User: The target is the Era-type G domain of GTPase Era from Chromobacterium violaceum.

Target sequence: HCGFVAIVGRPNVGKSTLMNHLIGQKISITSKKSQTTRHRVTGIHTEDAAQFVFVDTPGFQTYHKGALNEALNKSVKDSLGSVDCVLFLLEAMRFTAADREVMALLPKKTPVILVVNKLDKAKDKLTLQAFIDEVTAEFEFAGVEVVSAKHGQRLAELLDQVRPHLPE

Starting binder: SPEKERENLKFLHELIATAAQLASVDDDDKKEEEKLLQKVRNLMKKYAPYINAKWAYHDLMKLKVFMPVNPKLIQIIKDLVKQQ

Predicted complex (target, then binder):
Amino acid sequence: HCGFVAIVGRPNVGKSTLMNHLIGQKISITSKKSQTTRHRVTGIHTEDAAQFVFVDTPGFQTYHKGALNEALNKSVKDSLGSVDCVLFLLEAMRFTAADREVMALLPKKTPVILVVNKLDKAKDKLTLQAFIDEVTAEFEFAGVEVVSAKHGQRLAELLDQVRPHLPE
Amino acid sequence: SPEKERENLKFLHELIATAAQLASVDDDDKKEEEKLLQKVRNLMKKYAPYINAKWAYHDLMKLKVFMPVNPKLIQIIKDLVKQQ
Repeated sequence: HCGFVAIVGRPNVGKSTLMNHLIGQKISITSKKSQTTRHRVTGIHTEDAAQFVFVDTPGFQTYHKGALNEALNKSVKDSLGSVDCVLFLLEAMRFTAADREVMALLPKKTPVILVVNKLDKAKDKLTLQAFIDEVTAEFEFAGVEVVSAKHGQRLAELLDQVRPHLPE
Repeated sequence: SPEKERENLKFLHELIATAAQLASVDDDDKKEEEKLLQKVRNLMKKYAPYINAKWAYHDLMKLKVFMPVNPKLIQIIKDLVKQQ
């Protein structure tokens, strides 16, 4: 299995922290030419039988600077449709309008896994499940995983859900 | 074979990492460009019996959606496909 995985979410949901734990080698492109591209490879994680190439969502920085327009939305949707799997990252117990704006850009034909990031100490199982039920009522996810990006918990389980969606 | 798959994935890892380094090179820095292209040729020698060239080419074309990919690198891998 070798494929491309996008990690998306509103600012400050723990995306960078999660990424740092998932990747084996961080990728940084610093040329002036790369500053004009809408896309960015952020890291690679390689196992004996699988490779995950993590990519940043195009237009995310410009998306929050002011003008939403159909051209920007189309560009983001097209890029997300080009990956093999999308990880939609939420902060546990916080489902905001900004999260719904990101959710509106998610592809329907590409597998999307809901990743619930526990930033605080664990809530009880019933409270967390009620939160997950609220979110999953609004979009059809291919899977759900609860992780701790800060402590690197349940990341192997997350990758196990991604692996079947990657090409052979 | 599992060994062949594992070693091919190691090559692909290094190829993608090197492609990203090439994307950071200014267009007029031909010395650094050639250094990185030679690194790819060395990787091709190191992993030669295990490389799936068609897969490597396919991965570079997918990668091109998300970052610039050096045209000379594409040609090197395209030539490898023809040899296999």

All structures and binding outcomes here are computed predictions, not laboratory measurements. What does I16Y do to the binder?

Expert: The modelled interaction gets much weaker. I16, in the binder's first helix, rests against target I44. Tyrosine keeps that contact and also reaches target Q51 and V53, but its ring is probably too bulky to sit comfortably on these strands. The starting binder remains the template, the design on which edits are made.

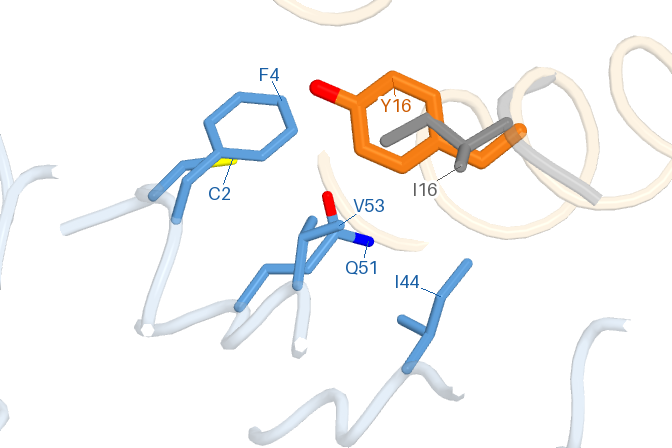
I16Y with target C2, F4, I44, Q51 and V53, showing the old side chain in gray, the new one in orange and target residues in blue. Here and below, any dashes link polar atoms that lie close in one sampled model; the discussion ignores those that don't recur across predictions.

User: What about H13Q?

Expert: It weakens the modelled interaction greatly, so H13 stays. This first-helix histidine hydrogen-bonds to target Q25 and T46 and lies against I44. Glutamine still touches T46 but trades those bonds and the I44 contact for bonds to target Q51 and the E47 backbone. The binder shifts, and its E5, R6 and L9 lose contacts with target D48 and A49, suggesting that position 13 helps seat the helix.

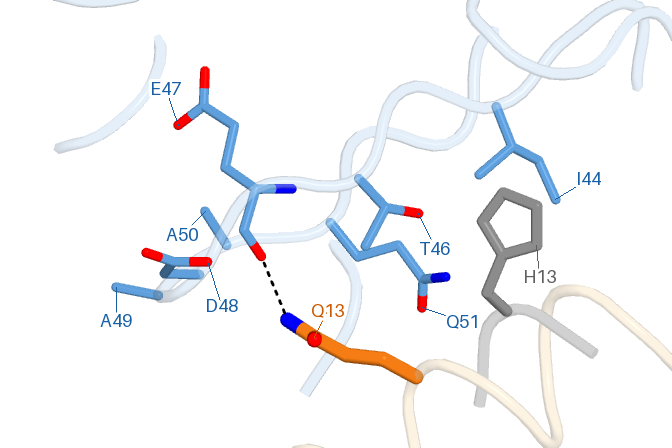
H13Q with target I44 and the stretch from T46 to Q51.

User: How does D59V fare?

Expert: The modelled interaction gets stronger, and this variant becomes the template. D59, in the binder's third helix, only grazes target C2, F4 and Q51. Valine likewise just brushes C2 and F4, while binder W55 gains contact with target P167. The benefit may come from removing a charge beside a hydrophobic patch.

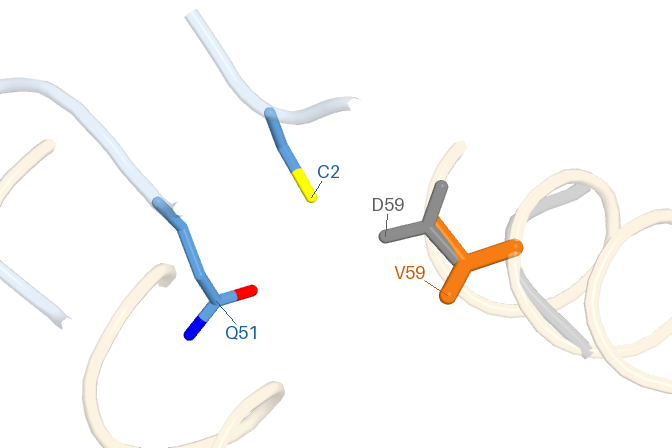
D59V with target C2 and Q51.

User: And H13T on that template?

Expert: Threonine makes the modelled interaction weaker and is not kept. It hydrogen-bonds to target T46 and Q51 but loses Q25 and I44, and binder R6 comes away from target D48. A bond to T46 alone apparently cannot replace what histidine provides.

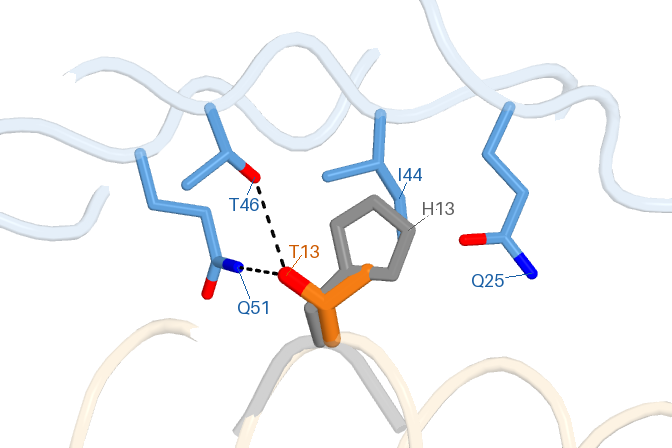
H13T with target Q25, I44, T46 and Q51.

User: What happens with E5I?

Expert: The modelled interaction is about the same, so the template keeps E5. Near the start of the first helix, this glutamate leans on target A49, whereas isoleucine only skims D48 and A49. Elsewhere, binder D26 gains a salt bridge to target K32, and binder A23 loses target I29. Either the changes offset each other or position 5 contributes little.

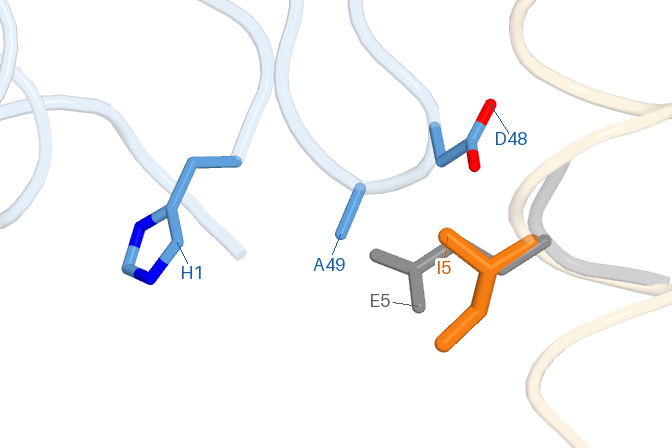
E5I with target H1, D48 and A49.

User: What does S24N do?

Expert: It leaves the modelled interaction essentially unchanged, and S24 stays. From the far end of the first helix, serine hydrogen-bonds to the backbone of target T30. Asparagine preserves that bond, adds others to S28, T30 and S31 in the same target loop, and touches I29, which binder A23 releases. The extra bonds bring no net gain, perhaps because polar groups must shed water to form them.

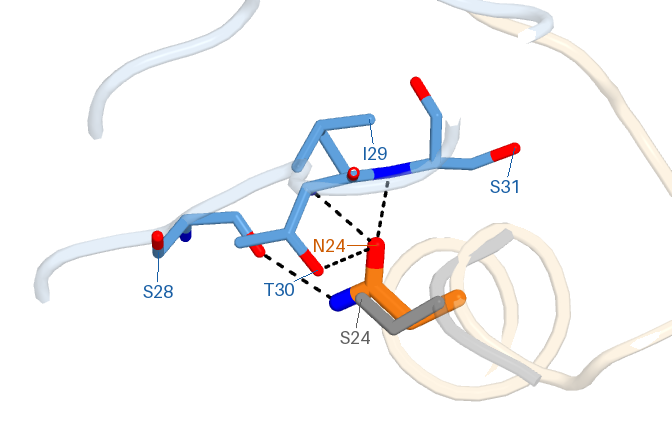
S24N with target S28, I29, T30 and S31.

User: And S24Q?

Expert: With glutamine the modelled interaction gets weaker, so the template stands. Q24 touches target I29 and bonds to S31, but lacks the T30 backbone bond that serine and asparagine share. Binder H13 also loses target Q25, and binder A23 loses I29. The longer side chain may not fit the spacing between helix and loop.

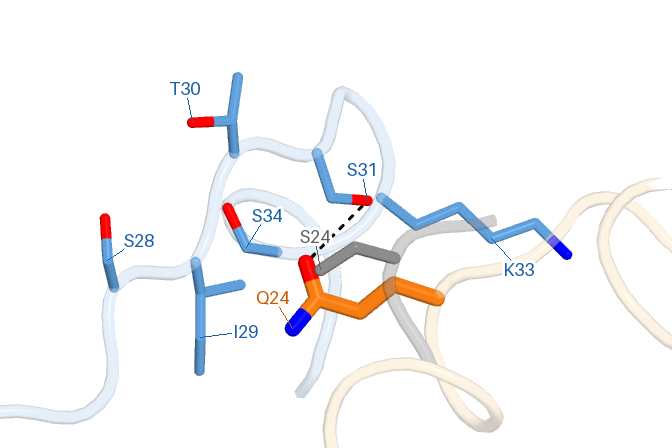
S24Q with target S28, I29, T30, S31, K33 and S34.

User: How does L9S compare?

Expert: The modelled interaction is weaker, and the edit is dropped. L9, in the first helix, nestles against target loop residues A49 and A50. Serine exchanges those contacts for hydrogen bonds to target Q51 and the E47 backbone, and binder E5 loses target A49. The polar bonds seem a poor substitute for leucine's nonpolar fit.

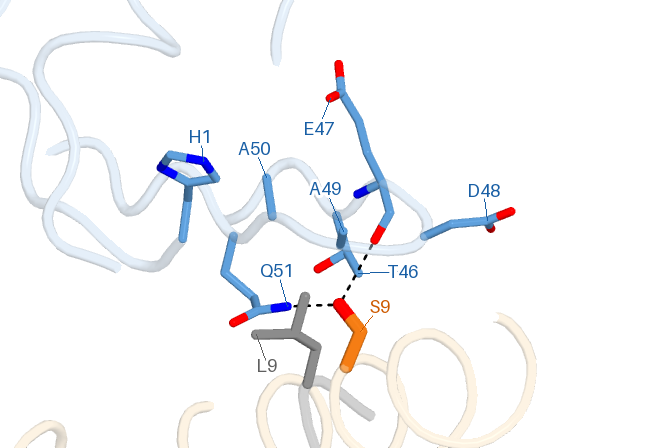
L9S with target H1 and T46 through Q51.

User: What comes of I16W?

Expert: A much weaker modelled interaction, so I16 remains. This variant cannot be placed reliably on the target, leaving no new contacts to interpret. Together with the tyrosine result, it suggests that the space by target I44 suits isoleucine better than a large aromatic ring.

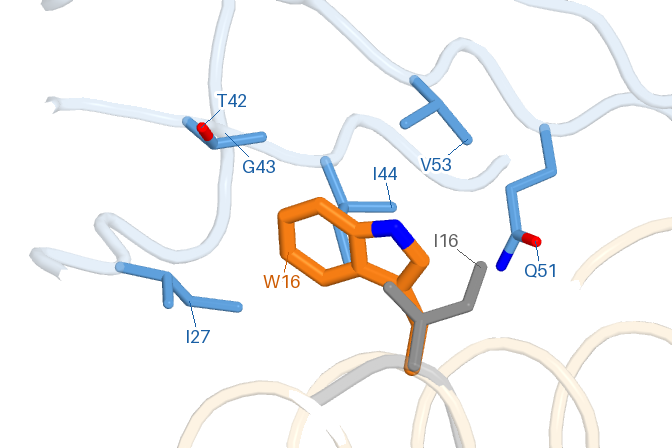
I16W with target I27, T42, G43, I44, Q51 and V53.

User: What about L9N?

Expert: Asparagine weakens the modelled interaction and is set aside. It bonds to the backbone of target E47 and D48 and touches Q51 but, like serine, gives up leucine's contacts with A49 and A50. That again points to a need for nonpolar contact with these alanines.

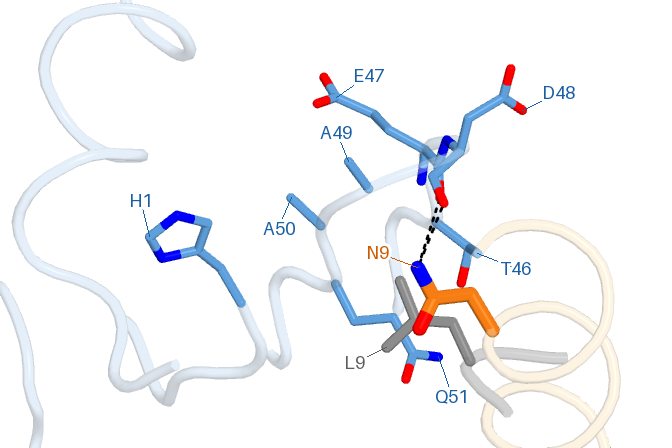
L9N with target H1 and T46 through Q51.

User: And L9Y?

Expert: Here the modelled interaction gets far weaker, and the template keeps L9. Tyrosine retains target A49 and A50, adds contacts with H1, D48 and Q51, and bonds to the backbone of H1 and A49. Binder R6 also gains a salt bridge to target D48. These contacts do not explain the loss, though the ring may be too large for the site.

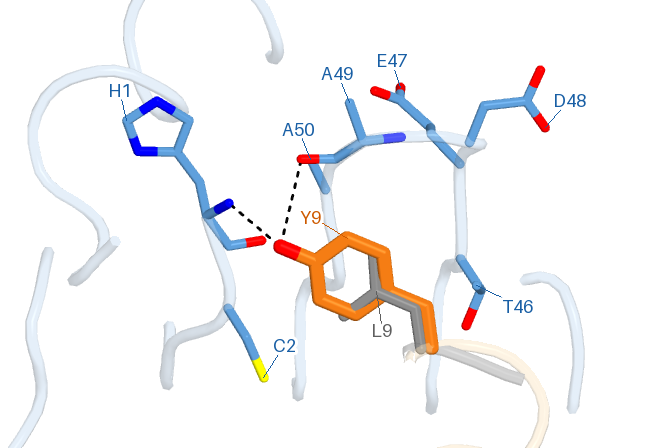
L9Y with target H1, C2 and T46 through A50.

User: How does A17V turn out?

Expert: The modelled interaction gets slightly stronger, so A17V joins D59V in the template. This first-helix alanine lies at the fringe of target Q25, I27 and I44, and valine only brushes Q25. Binder K62 gains a hydrogen bond to the backbone of target S82, while binder H13 sits less snugly against Q25 but keeps its bond. Valine's own contacts offer no clear reason for the small gain.

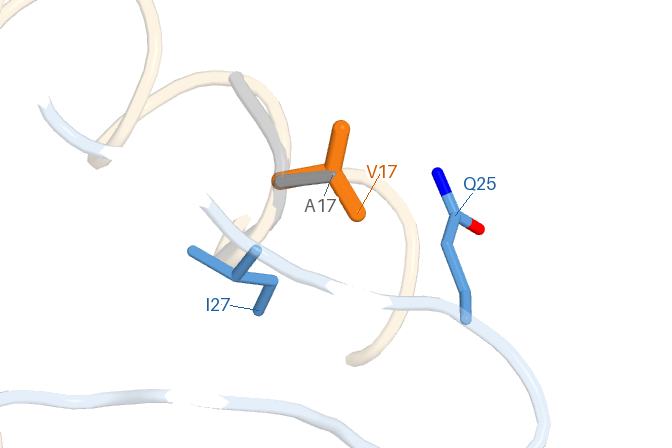
A17V with target Q25 and I27.

User: What is the effect of W55Q?

Expert: It strengthens the modelled interaction and is carried into the template. W55, in the third helix, lies against target C2 and P167, whereas glutamine makes only glancing contact with C2 and E168. Binder L12 now meets C2, and binder F66 forms a backbone-to-backbone hydrogen bond with target R40, although the salt bridge from binder D27 to target K33 goes. Removing the bulky ring may let the rest of the binder settle better.

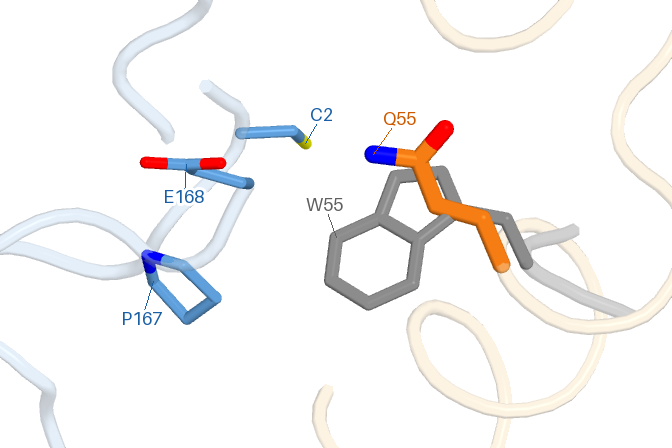
W55Q with target C2, P167 and E168.

User: And H13N?

Expert: The modelled interaction holds about level, so H13 stays. Asparagine loses the bond to target Q25 but keeps both the T46 bond and the I44 contact. Binder V17 now rests on Q25, and binder V65 replaces F66 against target S82. Glutamine and threonine each lost I44, so touching I44 while bonding to T46 may be what matters, though those edits were made on earlier templates.

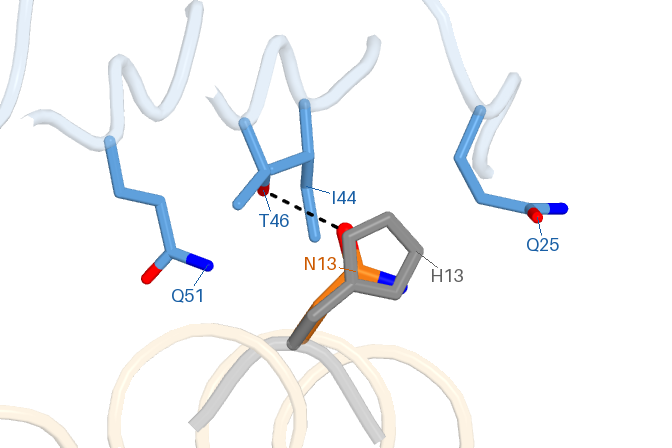
H13N with target Q25, I44, T46 and Q51.

User: Which design is best overall?

Expert: The variant with A17V+W55Q+D59V, whose modelled interaction is far stronger than the starting binder's and whose interface is predicted with confidence.

Its sequence is: SPEKERENLKFLHELIVTAAQLASVDDDDKKEEEKLLQKVRNLMKKYAPYINAKQAYHVLMKLKVFMPVNPKLIQIIKDLVKQQ

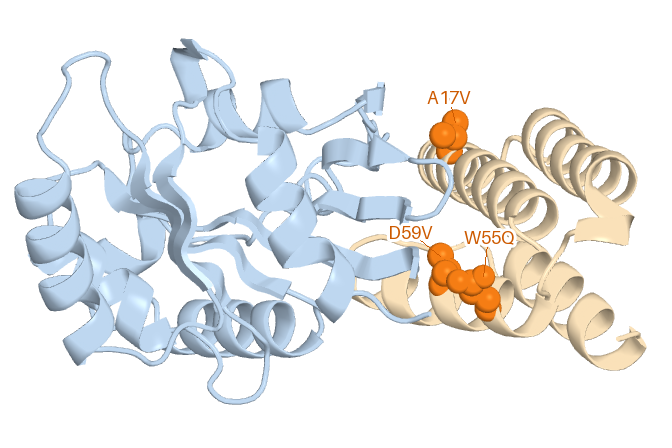
The whole final complex, with the target in pale blue, the binder in pale orange and the side chains of A17V+W55Q+D59V as orange spheres.

User: What does this target want from a binder?

Expert: The predictions favor a closely fitted first helix, with medium-sized aliphatic side chains at two sites: L9 against target A49 and A50, and I16 against target I44. They favor histidine or asparagine at binder position 13, touching target I44 and bonding to T46, and serine or asparagine at 24, bonding to the target T30 backbone. At the binder's margins they prefer valine to aspartate at 59, glutamine to tryptophan at 55 and, slightly, valine to alanine at 17.

Binder K62, L63 and F66 cover target F4, with K62 also forming a salt bridge to target D84, and binder M67 lies against target I29 and V41. This suggests a need for hydrophobic side chains beside a positive charge, though no variant tests those positions.

The predictions disfavor large aromatics at binder positions 9 and 16, small polar residues at 9, glutamine or threonine at 13, and glutamine at 24. Side chains that fit their site appear to matter more than added contacts.